# Side-chain swaps in a minibinder for the DjlA N-terminal domain

The target was a bacterial co-chaperone DjlA N-terminal domain-containing protein.

Target sequence: MTTENLQIISDMIAMAKADSHLHEREYHFILEVAKRLEISKEAVDELIENPLQEMVFSTELQRITQFHRLLLVMNVDEQTHFIEIDALRNYGLKLGIRPEAVEQILGEMGNYDGKLIPSERLVEIFKRFYN

Starting binder sequence: SEVKGRLMALMLAFLFAPPERLNKIYEALERGDYDEMERQADKIESDDPEQRRALREFRRAIERAR

The predicted pose of the binder on its target:
Amino acid sequence: MTTENLQIISDMIAMAKADSHLHEREYHFILEVAKRLEISKEAVDELIENPLQEMVFSTELQRITQFHRLLLVMNVDEQTHFIEIDALRNYGLKLGIRPEAVEQILGEMGNYDGKLIPSERLVEIFKRFYN
Amino acid sequence: SEVKGRLMALMLAFLFAPPERLNKIYEALERGDYDEMERQADKIESDDPEQRRALREFRRAIERAR
Repeated sequence: MTTENLQIISDMIAMAKADSHLHEREYHFILEVAKRLEISKEAVDELIENPLQEMVFSTELQRITQFHRLLLVMNVDEQTHFIEIDALRNYGLKLGIRPEAVEQILGEMGNYDGKLIPSERLVEIFKRFYN
Repeated sequence: SEVKGRLMALMLAFLFAPPERLNKIYEALERGDYDEMERQADKIESDDPEQRRALREFRRAIERAR
């Protein structure tokens, strides 16, 4: 329960800090997610200082939902930086997602307002490359 | 399984529900236990109108899959 929730938040923080800065919009977005996961602001602040390094996402659902959360963090500020794109690629590999799926998502997200790719399309892309 | 894919896509609409809840729904989906999927979905609470709408759509999709 709490192990998965803490890892979710830790990875989101790491994604937000890809350029070495945790920006205000990213921090607030992460706090909103943490609140829904019953993780206090104090616990979030501790994770900023002490990141977790666990592999807790094993099922198809866990991997796709975590990738989706990281994608949302990347696009919170509406400016996508090359460093953030590289960080997302690396997290995709860490999650066991095919590089081809990650590239398809990155190539298509610009077609949508706020780079918010629809859930159905995201699952279609994962299924095409997941086997 | 097109039904499984559609149900999974609808689950992403309430992405920030507690992961334990989503994991139980997914386990039920894998074994085709639609009653359990509905029971677990009923335990997801949200004050966000969009998430409430997504949960209603998910419940309808479960019913059609039965």

All structures and outcomes below are computed predictions that have not been verified by measurement.

## 1. Leucine 15 to phenylalanine

The leucine 15 to phenylalanine mutant showed reduced predicted binding, so the starting design remained the reference, the best design so far. In a binder loop, Leu15 had rested against the target's Thr65, His68 and Arg69, with a backbone hydrogen bond to Arg69. The mutant could not be placed reliably on the target, perhaps because the ring was too bulky for this spot.

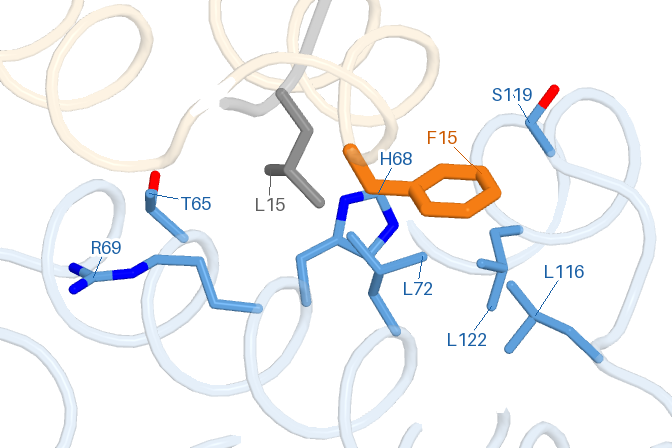
Leucine 15 (gray) to phenylalanine (orange), with target residues including Thr65, His68, Arg69 and Leu72 in blue. Dashes in these pictures mark polar contacts in a single prediction; some don't hold up in repeat predictions, and the text doesn't count them.

## 2. Glutamate 2 to methionine

With glutamate 2 swapped to methionine, the binder likely ranked below the reference. Glu2, in the binder's first helix, had no lasting contact with the target, and the mutant's binding position was uncertain. The contacts did not explain the loss.

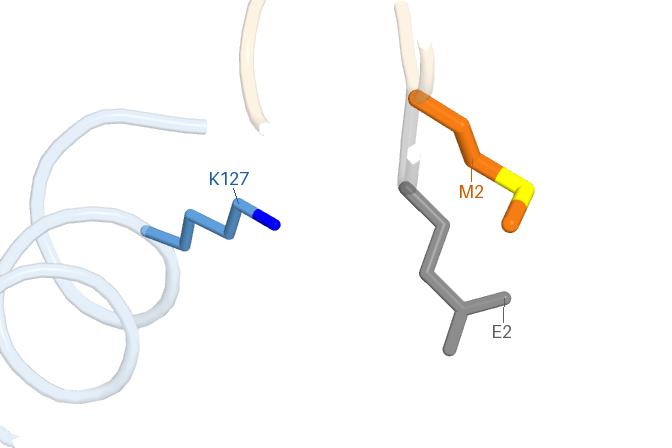
Glutamate 2 to methionine, shown with target Lys127.

## 3. Glycine 5 to aspartate

The predicted grip of the glycine 5 to aspartate mutant tightened greatly, and it became the reference. Gly5, in the first helix, had only grazed the target's Val123 and Lys127. Aspartate pressed against both, formed a salt bridge with Lys127 and hydrogen-bonded to target Tyr130. A short, negative side chain probably suited a site offering both a positive charge and a hydroxyl group.

Nearby contacts also rearranged. Binder Lys4, Leu7 and Met8 picked up target Tyr130, Leu61 and Phe126, respectively, while binder Met8, Ala9 and Leu12 let go of target Glu60, Glu120 and Ile64.

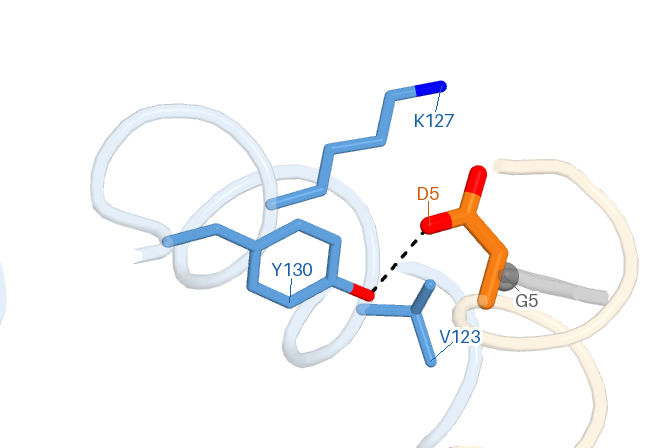
Glycine 5 to aspartate, with target Val123, Lys127 and Tyr130.

## 4. Methionine 11 to phenylalanine

Swapping methionine 11 to phenylalanine sharply reduced predicted binding. Met11, in the first helix, had lain against the target's Leu61 and Thr65. No dependable bound arrangement emerged for the mutant, leaving no new contacts from which to read a cause.

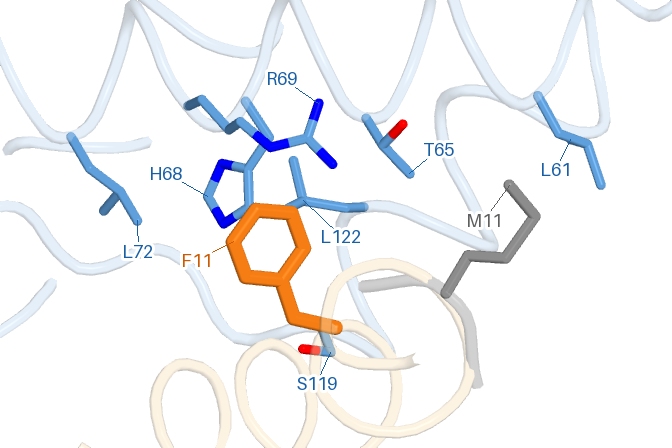
Methionine 11 to phenylalanine, overlaid on the earlier design's pose, with target residues including Leu61, Thr65 and His68.

## 5. Methionine 11 to tyrosine

With methionine 11 changed to tyrosine, the binder likely ranked above the reference, and the swap was carried forward alongside Asp5. Tyrosine touched the same target residues as methionine, Leu61 and Thr65. The gains appeared elsewhere: binder Pro18 met target Leu37, and binder Glu20 and Glu50 hydrogen-bonded to target Asn5 and Ser119, respectively. The binder may have seated itself a little differently, though this did not reveal why tyrosine and phenylalanine, just a hydroxyl apart, fared so differently.

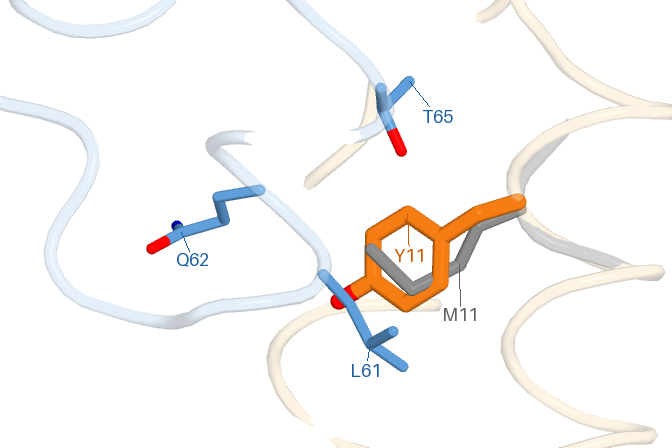
Methionine 11 to tyrosine, with target Leu61, Gln62 and Thr65.

## 6. Proline 19 to histidine

The modelled grip of the proline 19 to histidine mutant neither tightened nor loosened appreciably, so proline stayed. Pro19, in the second helix, had leaned on target Glu4, whereas histidine only brushed Glu4, Thr65 and Arg69. The hydrogen bonds from binder Glu20 and Glu50 disappeared, suggesting that neither was essential.

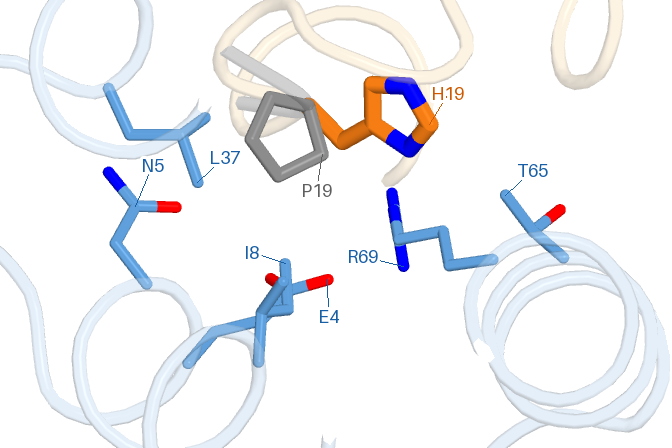
Proline 19 to histidine, with target residues including Glu4, Thr65 and Arg69.

## 7. Tyrosine 11 to serine

The tyrosine 11 to serine mutant showed greatly reduced binding in the prediction. Serine held neither Leu61 nor Thr65 of the target, and binder Leu7, Met8 and Pro18 lost their respective contacts with target Leu61, Phe126 and Leu37. A small polar group was probably a poor partner for the greasy side chain of Leu61.

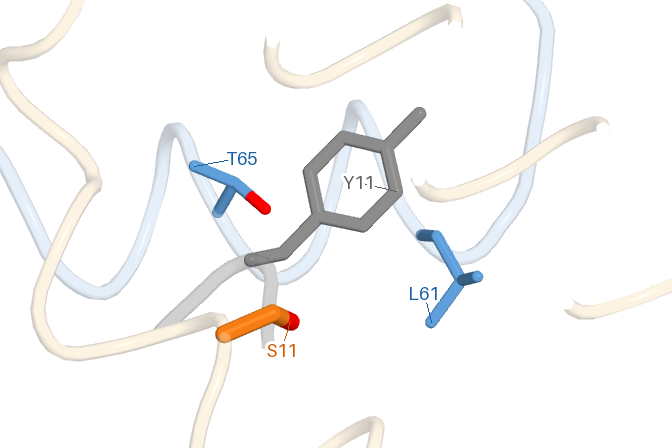
Tyrosine 11 to serine, with target Leu61 and Thr65.

## 8. Tyrosine 11 to glutamine

With tyrosine 11 swapped to glutamine, the binder likely ranked far below the reference. Glutamine still reached target Thr65 but gave up Leu61, and binder Pro18 and Glu20 parted from target Leu37 and Asn5. Being longer than serine apparently did not make this polar side chain a better match for Leu61.

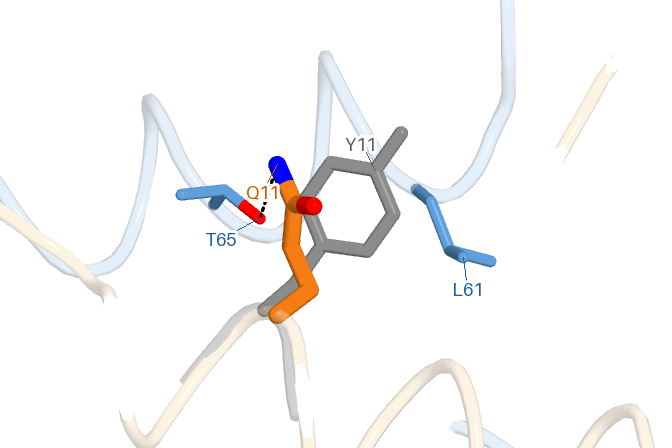
Tyrosine 11 to glutamine, with target Leu61 and Thr65.

## 9. Asparagine 23 to aspartate

The computed grip of the asparagine 23 to aspartate mutant loosened sharply. From the second helix, Asn23 had hydrogen-bonded to target Glu4 and rested against Gln62. Aspartate made a hydrogen bond to Gln62 but put a negative charge beside Glu4, and binder Glu20 lost its bond to target Asn5. Asparagine and aspartate are nearly the same shape, so the likely cause was trading a hydrogen-bond donor for charge repulsion.

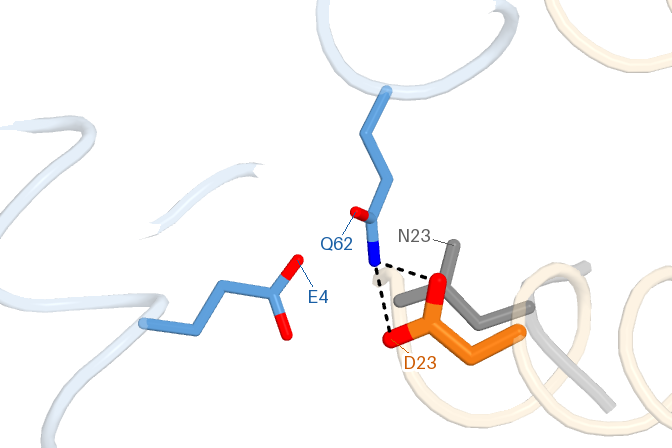
Asparagine 23 to aspartate, with target Glu4 and Gln62.

## 10. Leucine 15 to alanine

The leucine 15 to alanine mutant showed improved predicted binding and became the reference, retaining Asp5 and Tyr11. Alanine gave up leucine's packing against target Thr65, His68, Arg69 and Leu72 but kept the backbone hydrogen bond to Arg69. Next door, binder Phe16 gained a contact with target Met12. The smaller side chain may have let the loop settle closer, which would also fit the loss seen with phenylalanine at position 15.

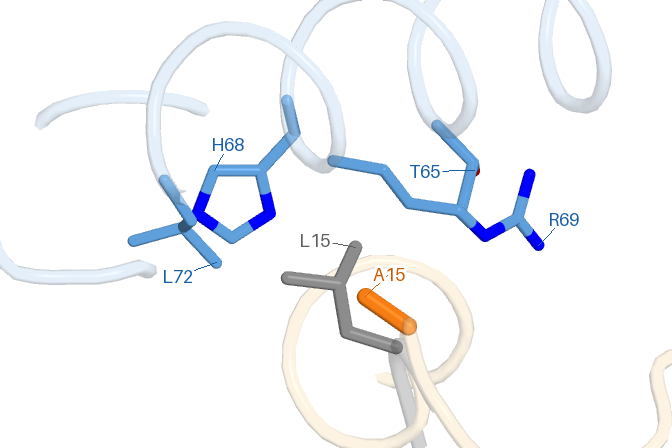
Leucine 15 to alanine, with target Thr65, His68, Arg69 and Leu72.

## 11. Arginine 6 to glutamate

With arginine 6 changed to glutamate, the binder likely fell far below the reference. Arg6, in the first helix, had formed a salt bridge with target Glu120. Glutamate found no stable partner, and binder Asp5 and Met8 both lost their links to target Tyr130. Reversing the charge probably removed a tether that helped hold this helix in place.

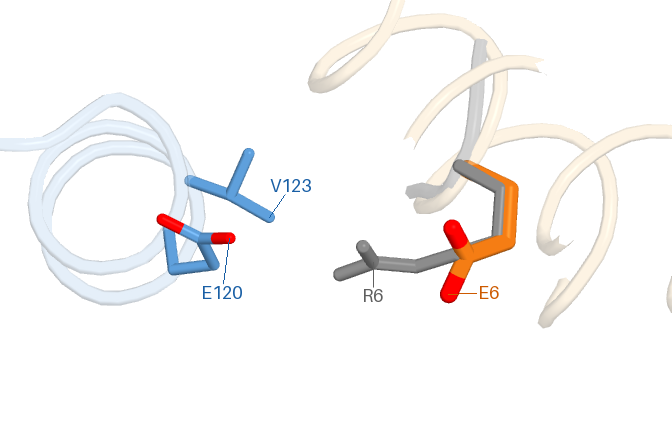
Arginine 6 to glutamate, with target Glu120 and Val123.

## 12. Tyrosine 11 to arginine

The grip of the tyrosine 11 to arginine mutant was predicted to loosen greatly. Arginine preserved the contacts with target Leu61 and Thr65 but brought its positive charge near target Arg69, a plausible source of the penalty. Binder Leu12 gained contacts with target Ile64 and His68, while binder Asp5 and Asn23 lost hydrogen bonds and Met8 came away from target Phe126.

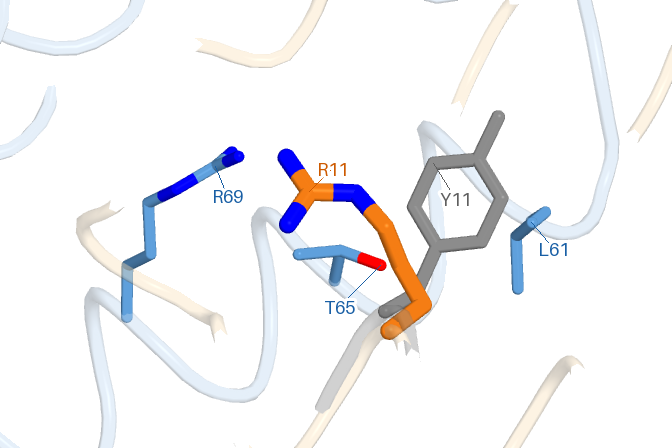
Tyrosine 11 to arginine, with target Leu61, Thr65 and Arg69.

## 13. Methionine 8 to phenylalanine

The methionine 8 to phenylalanine mutant showed reduced binding in the model. Met8, in the first helix, had nestled among the target's Leu61, Val123, Phe126 and Tyr130. The ring touched much the same patch but exchanged Tyr130 for Ile64, and binder Glu50 lost its hydrogen bond to target Ser119. Flexible methionine may have followed this hydrophobic surface better than a rigid ring could.

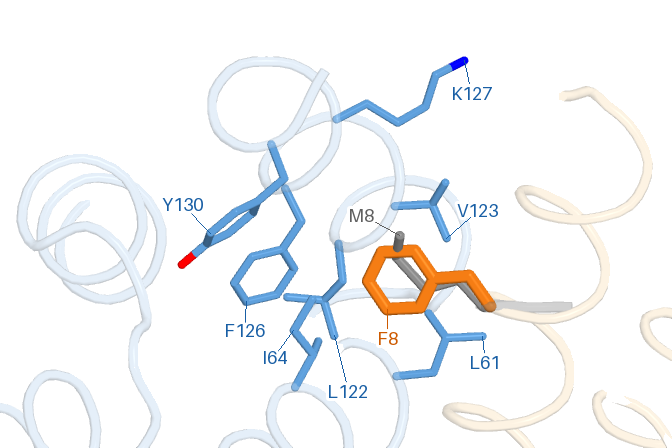
Methionine 8 to phenylalanine, with target residues including Leu61, Ile64, Val123, Phe126 and Tyr130.

## 14. Arginine 6 to aspartate

With arginine 6 swapped to aspartate, the binder likely ranked below the reference. As with glutamate, the salt bridge to target Glu120 vanished with nothing in its place, and binder Asp5 lost its hydrogen bond to target Tyr130. Both acidic swaps pointed to a preference for positive charge here.

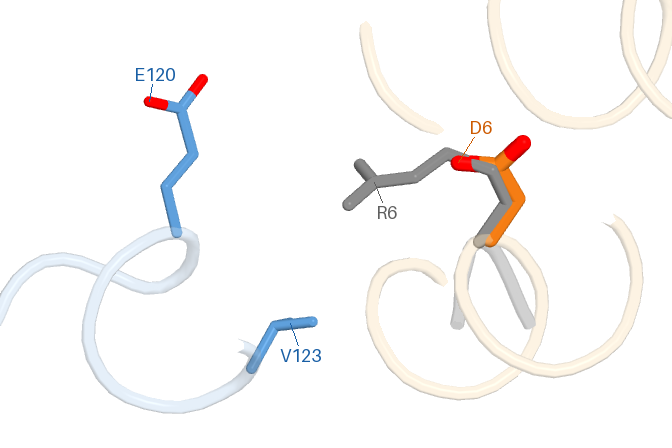
Arginine 6 to aspartate, with target Glu120 and Val123.

## 15. Tyrosine 26 to histidine

The predicted grip of the tyrosine 26 to histidine mutant stayed about the same, and the reference was kept. At this position in the second helix, both rings lay against target Thr59 and Leu61, so the smaller one seemed an adequate substitute. Binder Asp5 gained packing with target Lys127, while binder Asn23 lost packing with target Gln62.

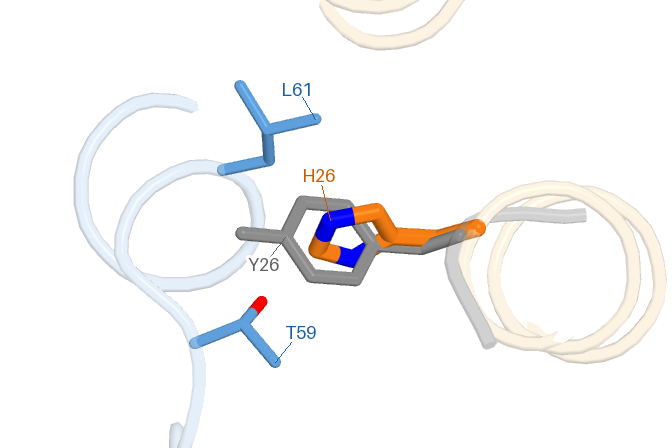
Tyrosine 26 to histidine, with target Thr59 and Leu61.

## 16. Tyrosine 26 to aspartate

The tyrosine 26 to aspartate mutant showed essentially unchanged predicted binding and was not carried forward. Aspartate lost target Leu61 but stayed against Thr59 and added a hydrogen bond to it, while binder Asp5 again packed against target Lys127. The gains may have offset the missing ring, or position 26 may simply have contributed little.

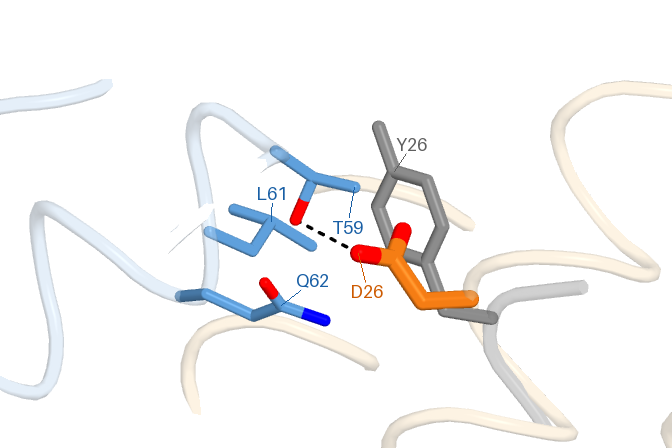
Tyrosine 26 to aspartate, with target Thr59, Leu61 and Gln62.

## 17. Tyrosine 11 to alanine

With tyrosine 11 changed to alanine, the binder likely ranked alongside the reference, which kept its tyrosine. Alanine retained target Leu61 but not Thr65. Among other shifts, binder Met8 moved from target Val123 and Phe126 to Glu60, binder Leu12 gained target Ile64, and binder Asp5 traded its bond to target Tyr130 for packing with Lys127.

A large side chain was apparently not required. Alanine's nonpolar methyl group may have suited Leu61 better than serine did, although serine was tested while the binder still had Leu15.

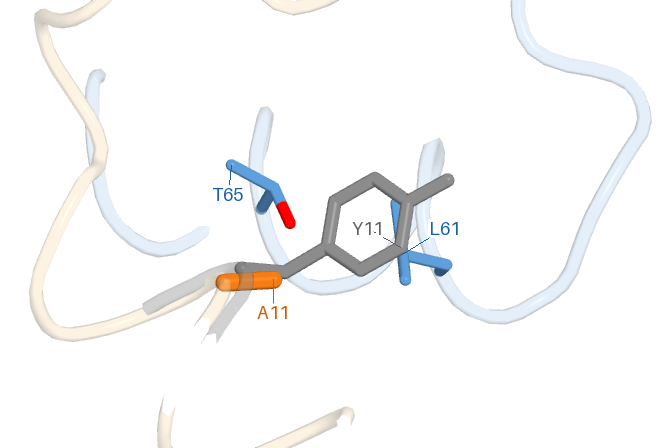
Tyrosine 11 to alanine, with target Leu61 and Thr65.

## 18. Tyrosine 11 to leucine

The modelled grip of the tyrosine 11 to leucine mutant loosened. Like alanine, leucine touched target Leu61 and missed Thr65. Binder Pro19 gained target Asn5, but binder Asp5 lost its bond to target Tyr130 and binder Asn23 its packing with target Gln62. These contacts did not clearly explain why leucine fared worse than alanine; hydrophobicity alone seemed insufficient.

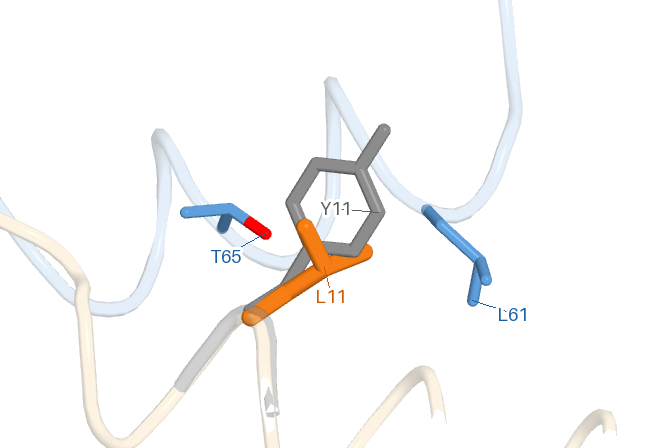
Tyrosine 11 to leucine, with target Leu61 and Thr65.

## 19. Phenylalanine 16 to isoleucine

The phenylalanine 16 to isoleucine mutant showed far weaker predicted binding. From the binder's loop, Phe16 had reached in among the target's Met12, Phe29, Val33, Arg69 and Leu72. Isoleucine made no persistent contact, and the binder shifted, separating its Asp5 and Met8 from target Tyr130 and its Tyr11 from target Thr65. The ring probably acted as an anchor that a shorter, branched side chain could not replace.

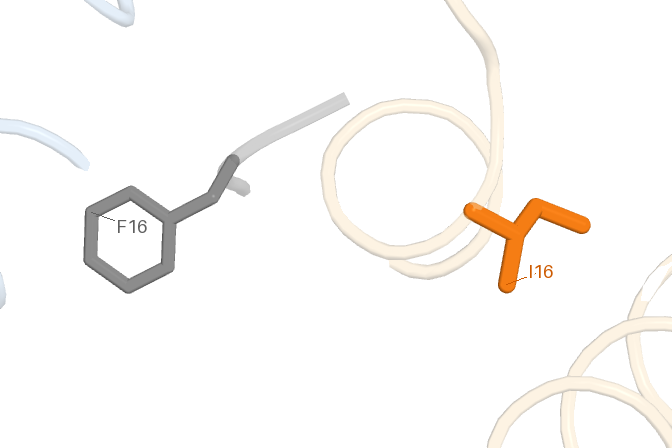
Phenylalanine 16 to isoleucine, with the old binder overlaid on the new pose and no target residue near enough to draw.

## What the predictions favor

The best design combined glycine 5 to aspartate, methionine 11 to tyrosine and leucine 15 to alanine. It ranked far above the starting binder in the predictions, and its interface was modelled with confidence.

Final binder sequence: SEVKDRLMALYLAFAFAPPERLNKIYEALERGDYDEMERQADKIESDDPEQRRALREFRRAIERAR

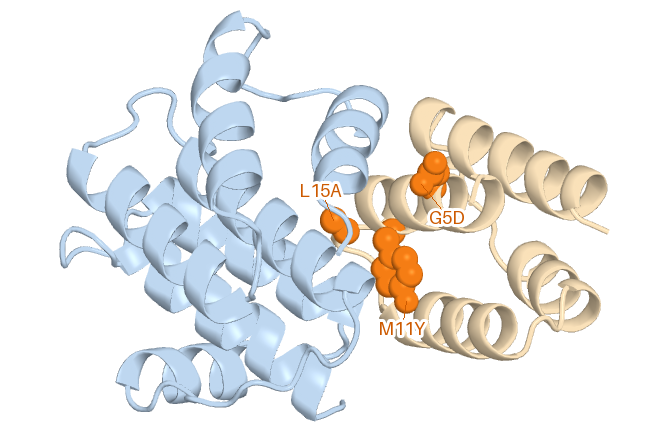
The final complex, with the target in pale blue, the binder in pale orange and the side chains that differ from the start as orange spheres.

In the binder's loop, the predictions favored phenylalanine at position 16, set into the largely hydrophobic site around target Phe29, Val33 and Leu72, over branched isoleucine. Beside it, they favored a small residue at position 15, whose backbone could bond to target Arg69 without added bulk.

Along the first helix, they favored complementary charges: aspartate at position 5 for target Lys127 and Tyr130, and arginine at position 6 for target Glu120. Flexible methionine suited position 8 better than phenylalanine. Position 11, facing target Leu61 and Thr65, followed no simple size rule. Tyrosine and alanine did about equally well, leucine did worse, and phenylalanine, serine, glutamine and arginine all carried large penalties.

In the second helix, the predictions favored a neutral hydrogen-bond donor, asparagine, at position 23, while positions 19 and 26 tolerated the swaps tried. Above all, they argued against removing the binder's Phe16 ring, and against placing like charges opposite the target's Glu4, Arg69 or Glu120.